Tuning a nanobody against a Flavobacteriaceae DUF3291 protein

The starting design is a nanobody that sits against a strand and its neighbouring loops on a DUF3291 domain-containing protein from Flavobacteriaceae. All structures and outcomes here are computed, not measured. Numbering runs sequentially along each chain, without an antibody scheme.

Target: MELLAETDKLKLEFEQELAVLTEKLSGKVLLEDEFYGNPNCGIIDSENKWAIIAGIHLTFWKLNQTKKYRNESFEWIHSLRMKNKKTVEILTDPWSEKSSIWELNTENAELKKIKDFTDYRNKEYFESVEW

Starting nanobody: QVQLQESGGGLVQAGGSLRLSCATSTHTVNNYDPAWFRQAPGKEREFVAVLDLLAGSADYANSVKNRFTISRDNAKNTVYLQMNSLKPEDTAVYYCAAIDDYFAIYSGNKEDNWGQGTQVTVSS

Co-folded model of the target and the binder:
């Protein structure tokens, strides 16, 4: 199992195409999610109320409920970062013609596109992406 | 997969009311947003209502707003569609659906879980 994210109570790991969210004390599996390809990244809420697993698609887990986000315009999530307490910013594959930045509202699971991301379009791969 | 069984359809006069039920086979319905779609003869299946469980809100097609209400009873694993002020144009086969994808809420794709449908006929 490779580690994607971890808090004091939860860990998010993967083995190949299977991602797993686990409660550390009990060993209870809270979520299993299968990907096409390996998951790329994840975030766990600092108060342990929600989590995100992302790769070709994005899965949002909150209080034992889940929602998946799968669309050809929203594929291959490269990076996740917190914008503020309630909002996660999402970057899709920076080298894709469809690359874009999105925001997910962690209170209601609403997703909106913020802008196209053209900074790396038609450029060689870099080890790090500024966004 | 989730198995879905609709019931409660029938013949009703215009202006009447009907409540559809959708029984689910599993407690994993928390991974799906319940929805209703309908299909009149010779037309494409169209969105009626969805319950967004994470947002705690419902959304409706404009043609049924303020007349139809989607709801869920978790203890009974049952989803309802209360239909009031029915019109002849509401005549259709109504399908219960379990939607697991944010982008598919209003279109319903082949890979969503669907019931077999229940006929609602509204006479003038």

In CDR1, Asn30 and Asn31 meet target Gln65 and Thr66. Asp33 and CDR2's Asp52 form salt bridges with target Lys67, while Leu54 lies against target Phe60, Lys62, Gln65, Lys67 and Ala109. In CDR3, Asp100 and Tyr102 make backbone hydrogen bonds with target Lys68, and Asp100 and Asp101 pair with target Arg70. Phe103 nestles among target Tyr69, Arg70, Asn71, Phe74, Trp102 and Leu111. Every change below is to the nanobody.

Leu54Phe + Ile105Lys outperforms the start in silico and becomes the incumbent. Phe54 keeps leucine's partners and adds target Thr66, while Lys105 forms a salt bridge with target Glu110 where isoleucine had no lasting contact. Tyr102 also gains a hydrogen bond to that glutamate. Broader packing or charge pairing could outweigh the costs: Asn30 and Asn31 loosen, and Asp52 ends up near the like-charged Glu110.

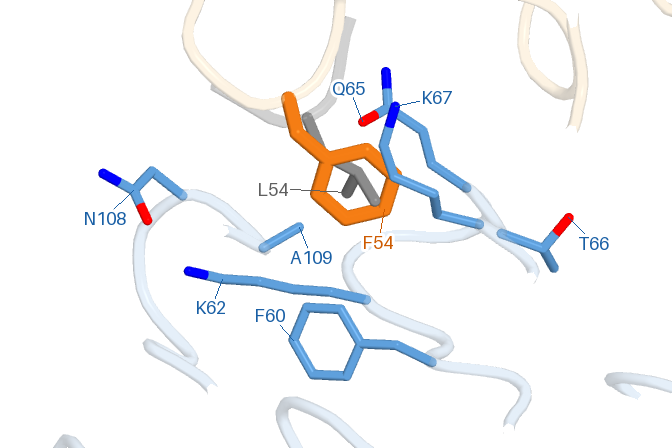
Leu54Phe beside target Phe60, Lys62 and Lys67, with the old side chain gray, the new one orange and target residues blue. Only one of the repeated predictions is pictured each time, with dashes for its possible hydrogen bonds; the discussion ignores those that don't recur across predictions.

With Leu53Phe + Tyr102Trp, the modelled interface improves, and both changes carry forward. Phe53 rests against target Gln65, which leucine only grazed. The new tryptophan retains the backbone bond to target Lys68 and the packing with Lys67, Tyr69 and Leu111, but gives up tyrosine's hydrogen bonds to Glu110 and the Leu111 backbone. Extra aromatic surface at either position may compensate.

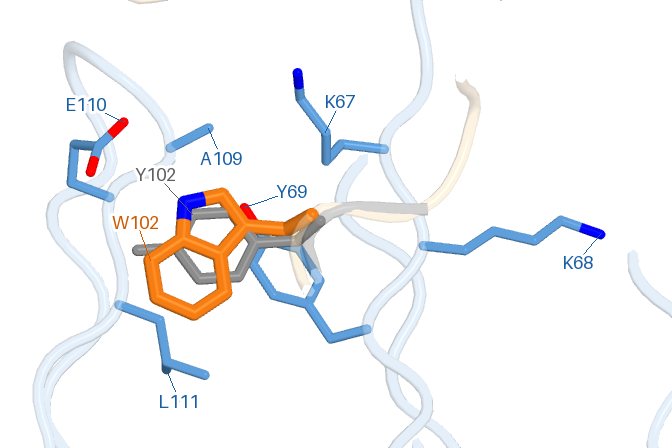
Tyr102Trp with target Lys67, Tyr69, Glu110 and Leu111.

Asn30Lys + Phe53Val is disfavored by the calculation, so the incumbent stays. Lys30 only brushes target Asn64 and Gln65, adding little over asparagine. The short valine barely reaches Gln65, so losing the ring's packing is a plausible cost.

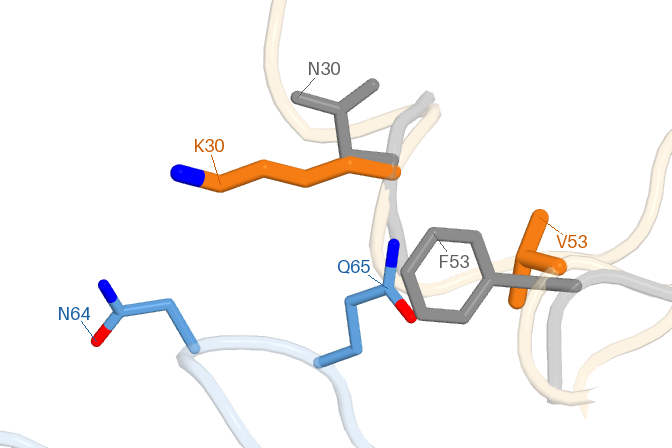
Asn30Lys and Phe53Val near target Asn64 and Gln65.

Phe54Leu + Trp102Tyr, which restores two original residues, is a poorer predicted binder. Tyrosine recovers its hydrogen bonds, but leucine loses the incumbent's contacts with target Gln65, Thr66 and Asn108. This suggests that the larger aromatics, taken together, are worth more than those bonds.

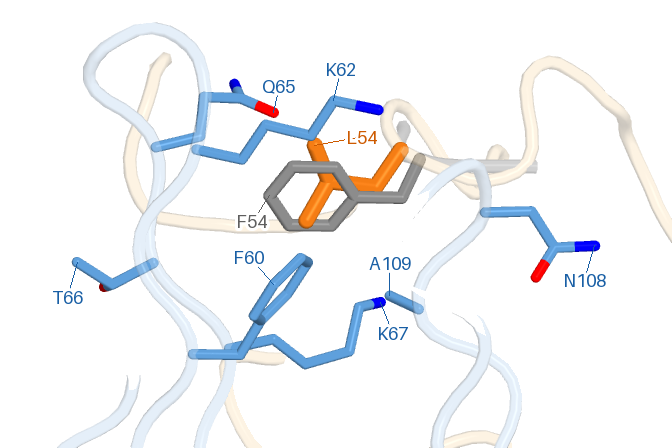
Phe54Leu among target Phe60, Lys62, Gln65 and Asn108.

Phe53Tyr + Lys105Leu underperforms badly in silico. The variant has no reliable placement on the target, so its contacts cannot be read. Leucine cannot form the salt bridge with target Glu110, and tyrosine adds a hydroxyl to the ring that meets Gln65; either might matter.

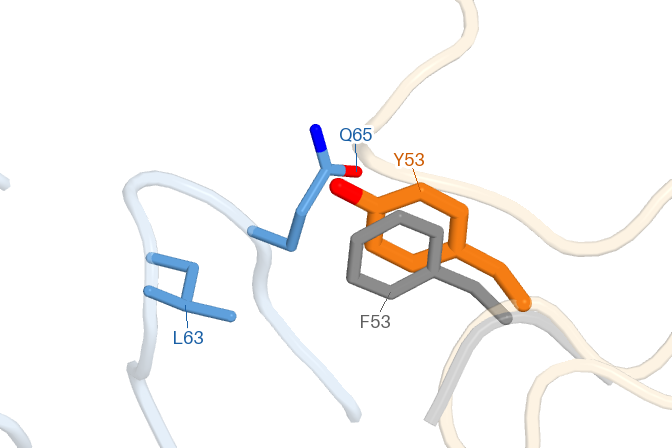
Phe53Tyr, laid onto the earlier design's pose, near target Leu63 and Gln65.

For Asn31Phe + Phe103Trp, the modelled interface deteriorates sharply, leaving the docking uncertain. Asn31 only skims target Asn64, Gln65 and Thr66, a polar stretch with little to offer a phenyl ring. Tryptophan may also fit poorly in Phe103's pocket by target Tyr69 and Phe74.

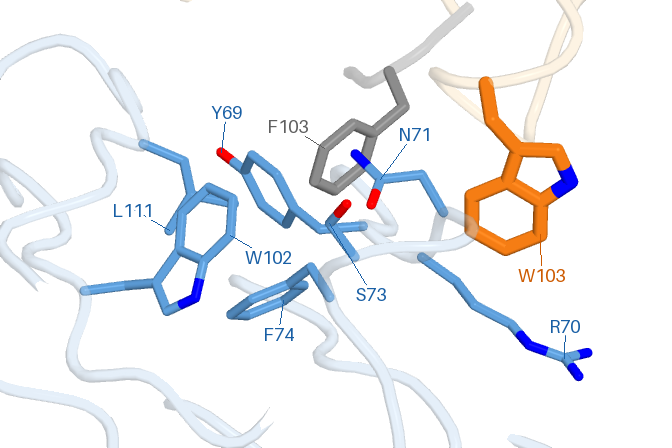
Phe103Trp among target Tyr69, Phe74, Trp102 and Leu111.

Asn30Lys + Phe53Leu underperforms the incumbent in silico. Lys30 again makes only glancing contacts, Leu53 hardly reaches target Gln65, and Phe54 loses target Asn108. The leucine and valine results both suggest that the ring helps at 53, though Lys30 is present in both and could share the blame.

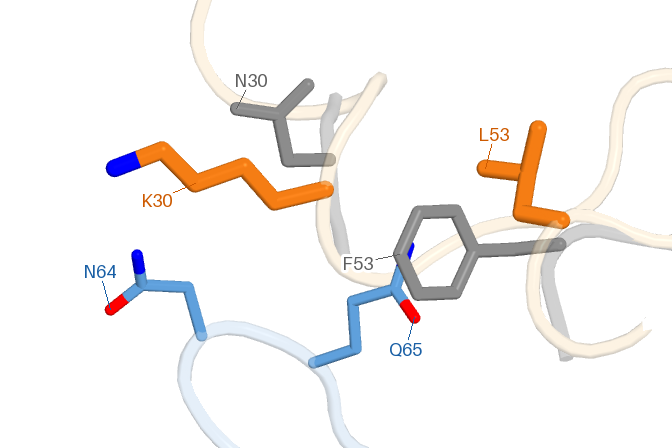
Asn30Lys and Phe53Leu beside target Asn64 and Gln65.

Asp101Ser + Phe103Leu is a much poorer predicted binder, with no dependable pose. In the incumbent, Asp101 hydrogen-bonds to the backbone of target Arg70 and lies against that residue. Serine is shorter and uncharged, while leucine would probably fill the neighbouring aromatic pocket less fully than Phe103.

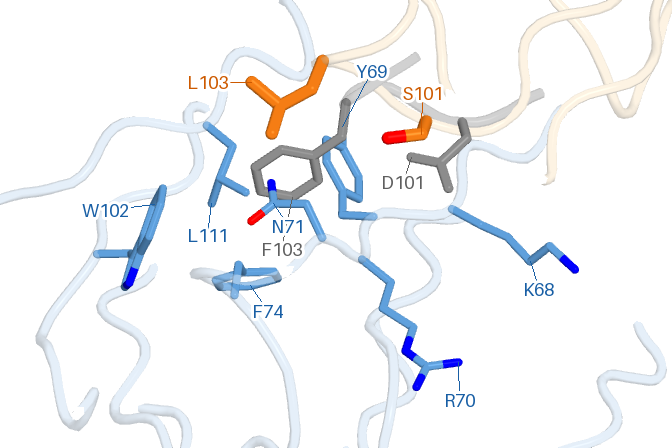
Asp101Ser and Phe103Leu with target Tyr69, Arg70 and Phe74.

Asp52Thr + Phe53Tyr + Asp101Ser is strongly disfavored by the calculation, and its position is unresolved. Threonine would ease the repulsion from target Glu110 but forfeit the salt bridge with Lys67. Removing two acids from a basic surface seems costly, though Tyr53 may contribute too.

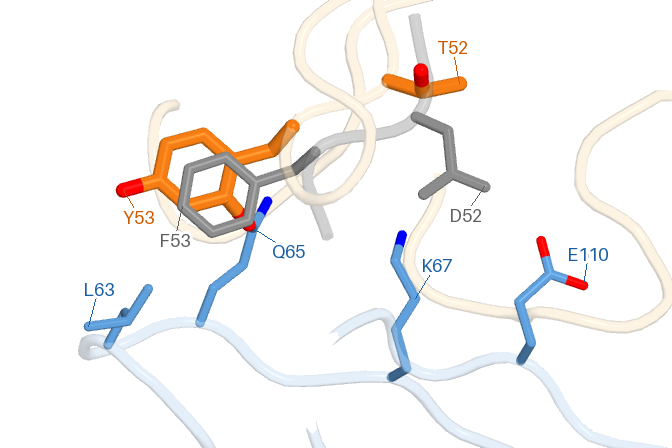
Asp52Thr and Phe53Tyr near target Gln65, Lys67 and Glu110.

Phe103Asp + Lys105Leu falls far behind in silico, without a trustworthy complex. Aspartate would put a small, charged group in a largely hydrophobic pocket, where shedding water is expensive. Leucine also removes the charge that pairs with target Glu110.

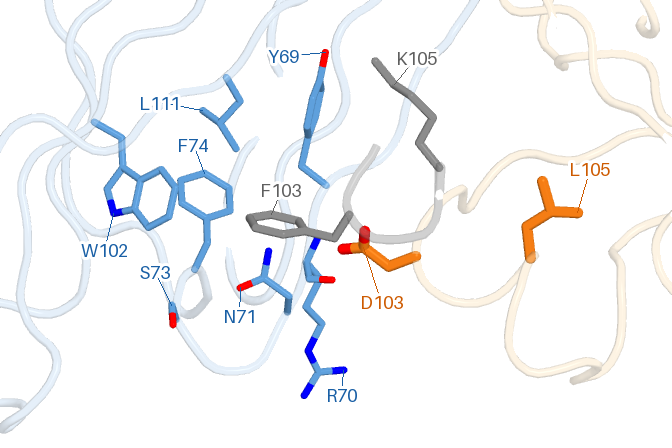
Phe103Asp and Lys105Leu, with target Tyr69, Phe74 and Leu111 drawn.

With Phe53Lys + Ala55Lys, the modelled interface deteriorates severely and no clear pose emerges. The ring against target Gln65 is gone, and a long side chain replaces an alanine that just touches Asn108. Both new positive charges may be repelled by target Lys62 and Lys67.

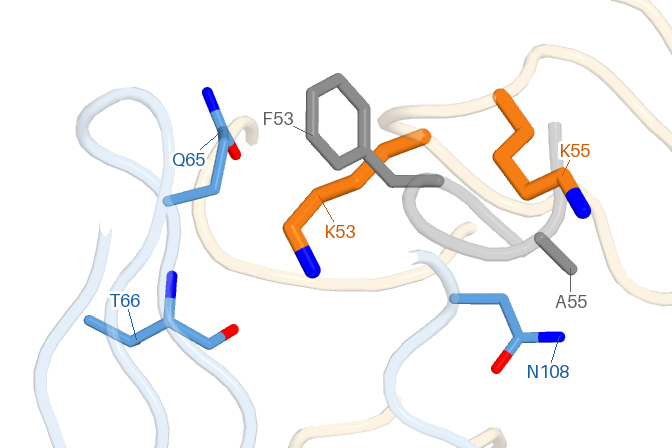
Phe53Lys and Ala55Lys, laid onto the earlier design's pose, near target Gln65 and Asn108.

The calculation heavily disfavors Phe53Met + Asp101Tyr + Phe103Asp and cannot place it reliably. The rings at target Gln65 and in the pocket are both removed, and a bulky tyrosine replaces the acid beside Arg70. Their separate effects cannot be told apart.

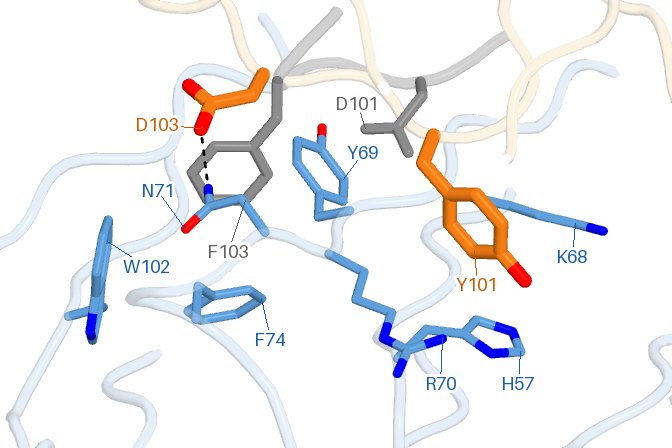
Asp101Tyr and Phe103Asp around target Tyr69, Arg70 and Phe74.

Asp100Glu + Phe103Lys is a far poorer predicted binder, its docking unsettled. Glutamate keeps the charge and could in principle keep the backbone bond to target Lys68. That makes lysine the likelier problem, since it brings a positive charge to a greasy pocket bordered by Arg70.

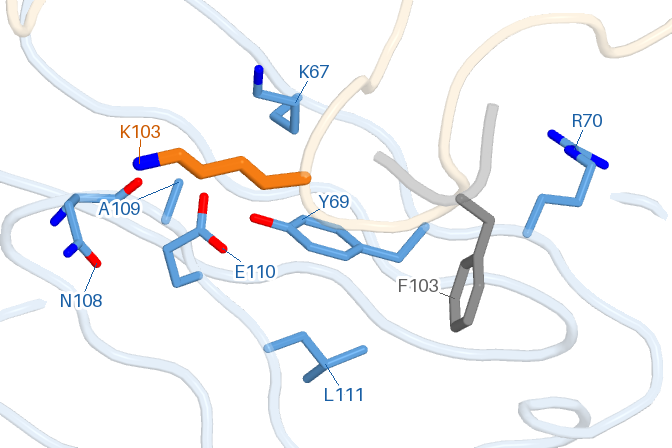
Phe103Lys, laid onto the earlier design's pose, with target Tyr69, Arg70 and Leu111.

Phe53Gly + Phe54Asn underperforms by a wide margin in silico, yielding no credible pose. Both CDR2 rings disappear. Glycine has no side chain to offer target Gln65, and the small, polar asparagine is unlikely to cover Phe60 and Ala109 as phenylalanine does.

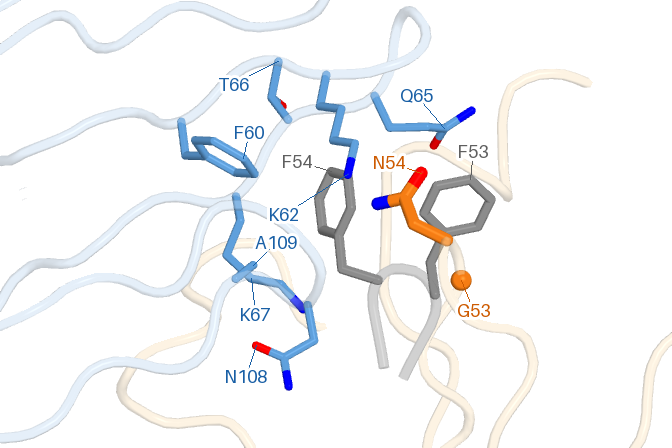
Phe53Gly and Phe54Asn, laid onto the earlier design's pose, by target Phe60, Gln65 and Ala109.

For Asp52Asn + Asp101Glu + Trp102Ile, the modelled interface deteriorates greatly and the placement is doubtful. Asparagine cannot form the salt bridge with target Lys67, glutamate lengthens the side chain bonded to Arg70, and isoleucine offers Tyr69 no flat ring. Any of these could be responsible.

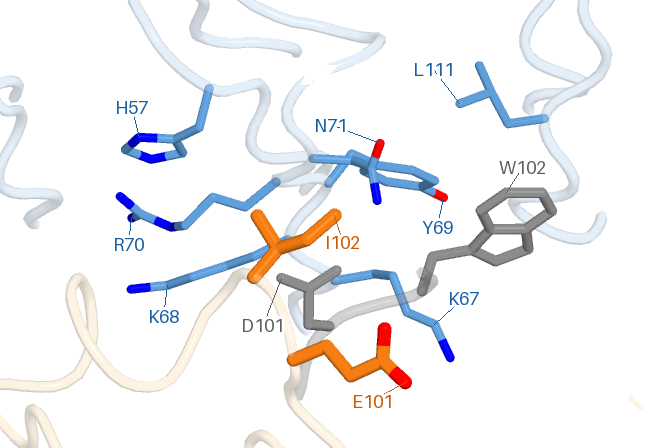
Asp101Glu and Trp102Ile, laid onto the earlier design's pose, near target Lys67, Tyr69 and Arg70.

Asp33Val + Phe54Val is strongly disfavored by the calculation, again without a firm pose. Target Lys67 would lose one acidic partner along with the ring lying against it. A pair of small hydrophobic residues probably replaces neither the charge nor the reach.

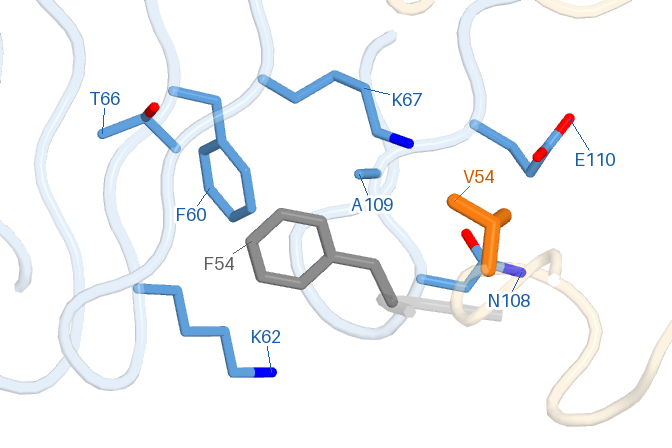
Phe54Val, laid onto the earlier design's pose, among target Phe60, Lys62 and Lys67.

Trp102Tyr + Phe103Asp is a much poorer predicted binder that finds no convincing position. Earlier designs dock with tyrosine at 102, so suspicion falls mainly on exchanging the pocket's phenylalanine for aspartate.

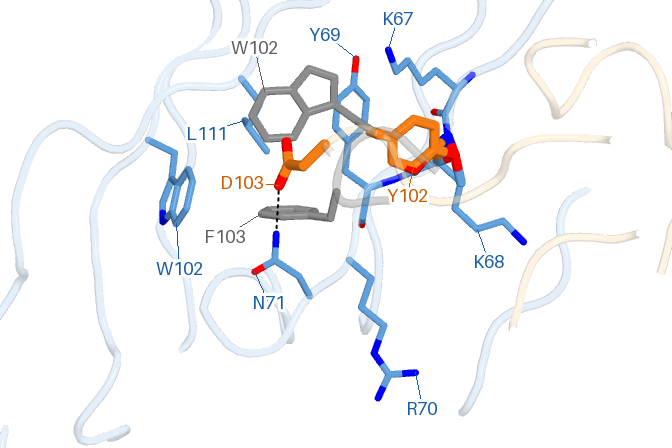
Trp102Tyr and Phe103Asp beside target Lys67, Tyr69 and Leu111.

Tyr106Arg + Glu111Asp + Asp112His outperforms the incumbent in silico and replaces it. None of these CDR3 positions holds a lasting target contact before or after. Elsewhere, the nanobody's Val29 gains packing with target Val29, Leu30 and Leu31, and Asp52 is no longer close to target Glu110. Meanwhile, Phe54 loses target Thr66 and Asp100 loses its backbone bond to Lys68. An indirect shift in the loop or docking is possible, but the contacts do not show how these changes cause it.

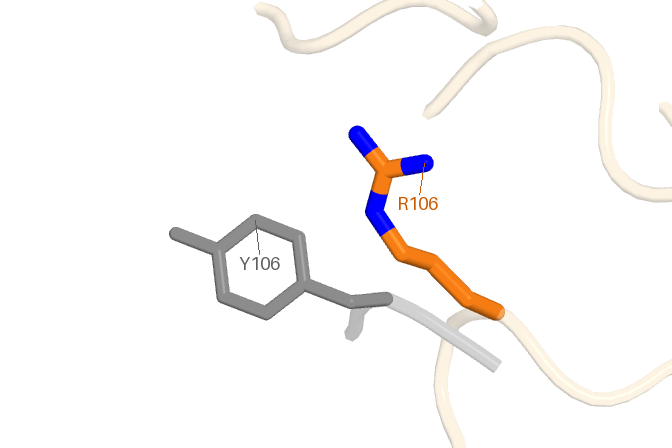
Tyr106Arg, with no target residue close enough to be drawn.

That variant is the best overall, a far better predicted binder than the start, with a confidently modelled interface. It carries Leu53Phe + Leu54Phe + Tyr102Trp + Ile105Lys + Tyr106Arg + Glu111Asp + Asp112His.

Final nanobody: QVQLQESGGGLVQAGGSLRLSCATSTHTVNNYDPAWFRQAPGKEREFVAVLDFFAGSADYANSVKNRFTISRDNAKNTVYLQMNSLKPEDTAVYYCAAIDDWFAKRSGNKDHNWGQGTQVTVSS

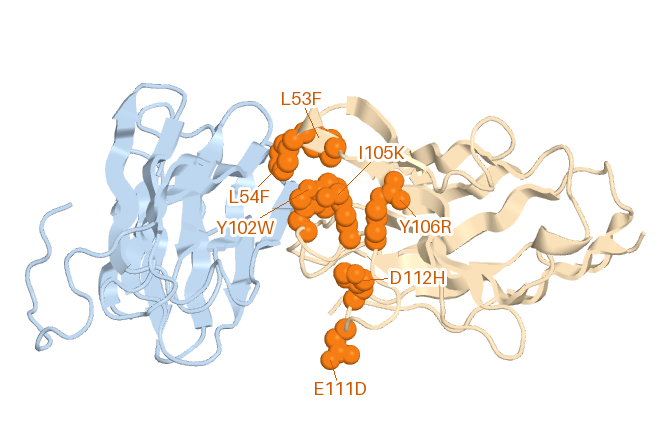
The whole final complex, with the target pale blue, the nanobody pale orange and side chains that differ from the start as orange spheres.

For this target, the predictions favor aromatic packing supported by acids. On the nanobody, that means Phe53 against target Leu63 and Gln65, Phe54 over Phe60, Lys62 and Ala109, and Trp102 along Lys67 and Tyr69 with its backbone bonded to Lys68. Phe103 belongs in the pocket lined by target Tyr69, Phe74, Trp102 and Leu111. The nanobody's Asp33 and Asp52 pair with target Lys67, Asp100 with Lys68, and Asp101 with the Arg70 backbone.

In the final model, CDR1 adds hydrophobic contact through Val29, plus hydrogen bonds from Asn30 to target Glu32 and from Asn31 to Asn64, Gln65 and Thr66. Lys105's salt bridge is not among the final contacts, so its role is less certain.

The calculations argue against shrinking the CDR2 rings, adding lysines there, removing the acids or replacing Phe103, especially with a charged residue. Because every variant combines changes, these preferences are inferred from the pattern, and none is established for a single position.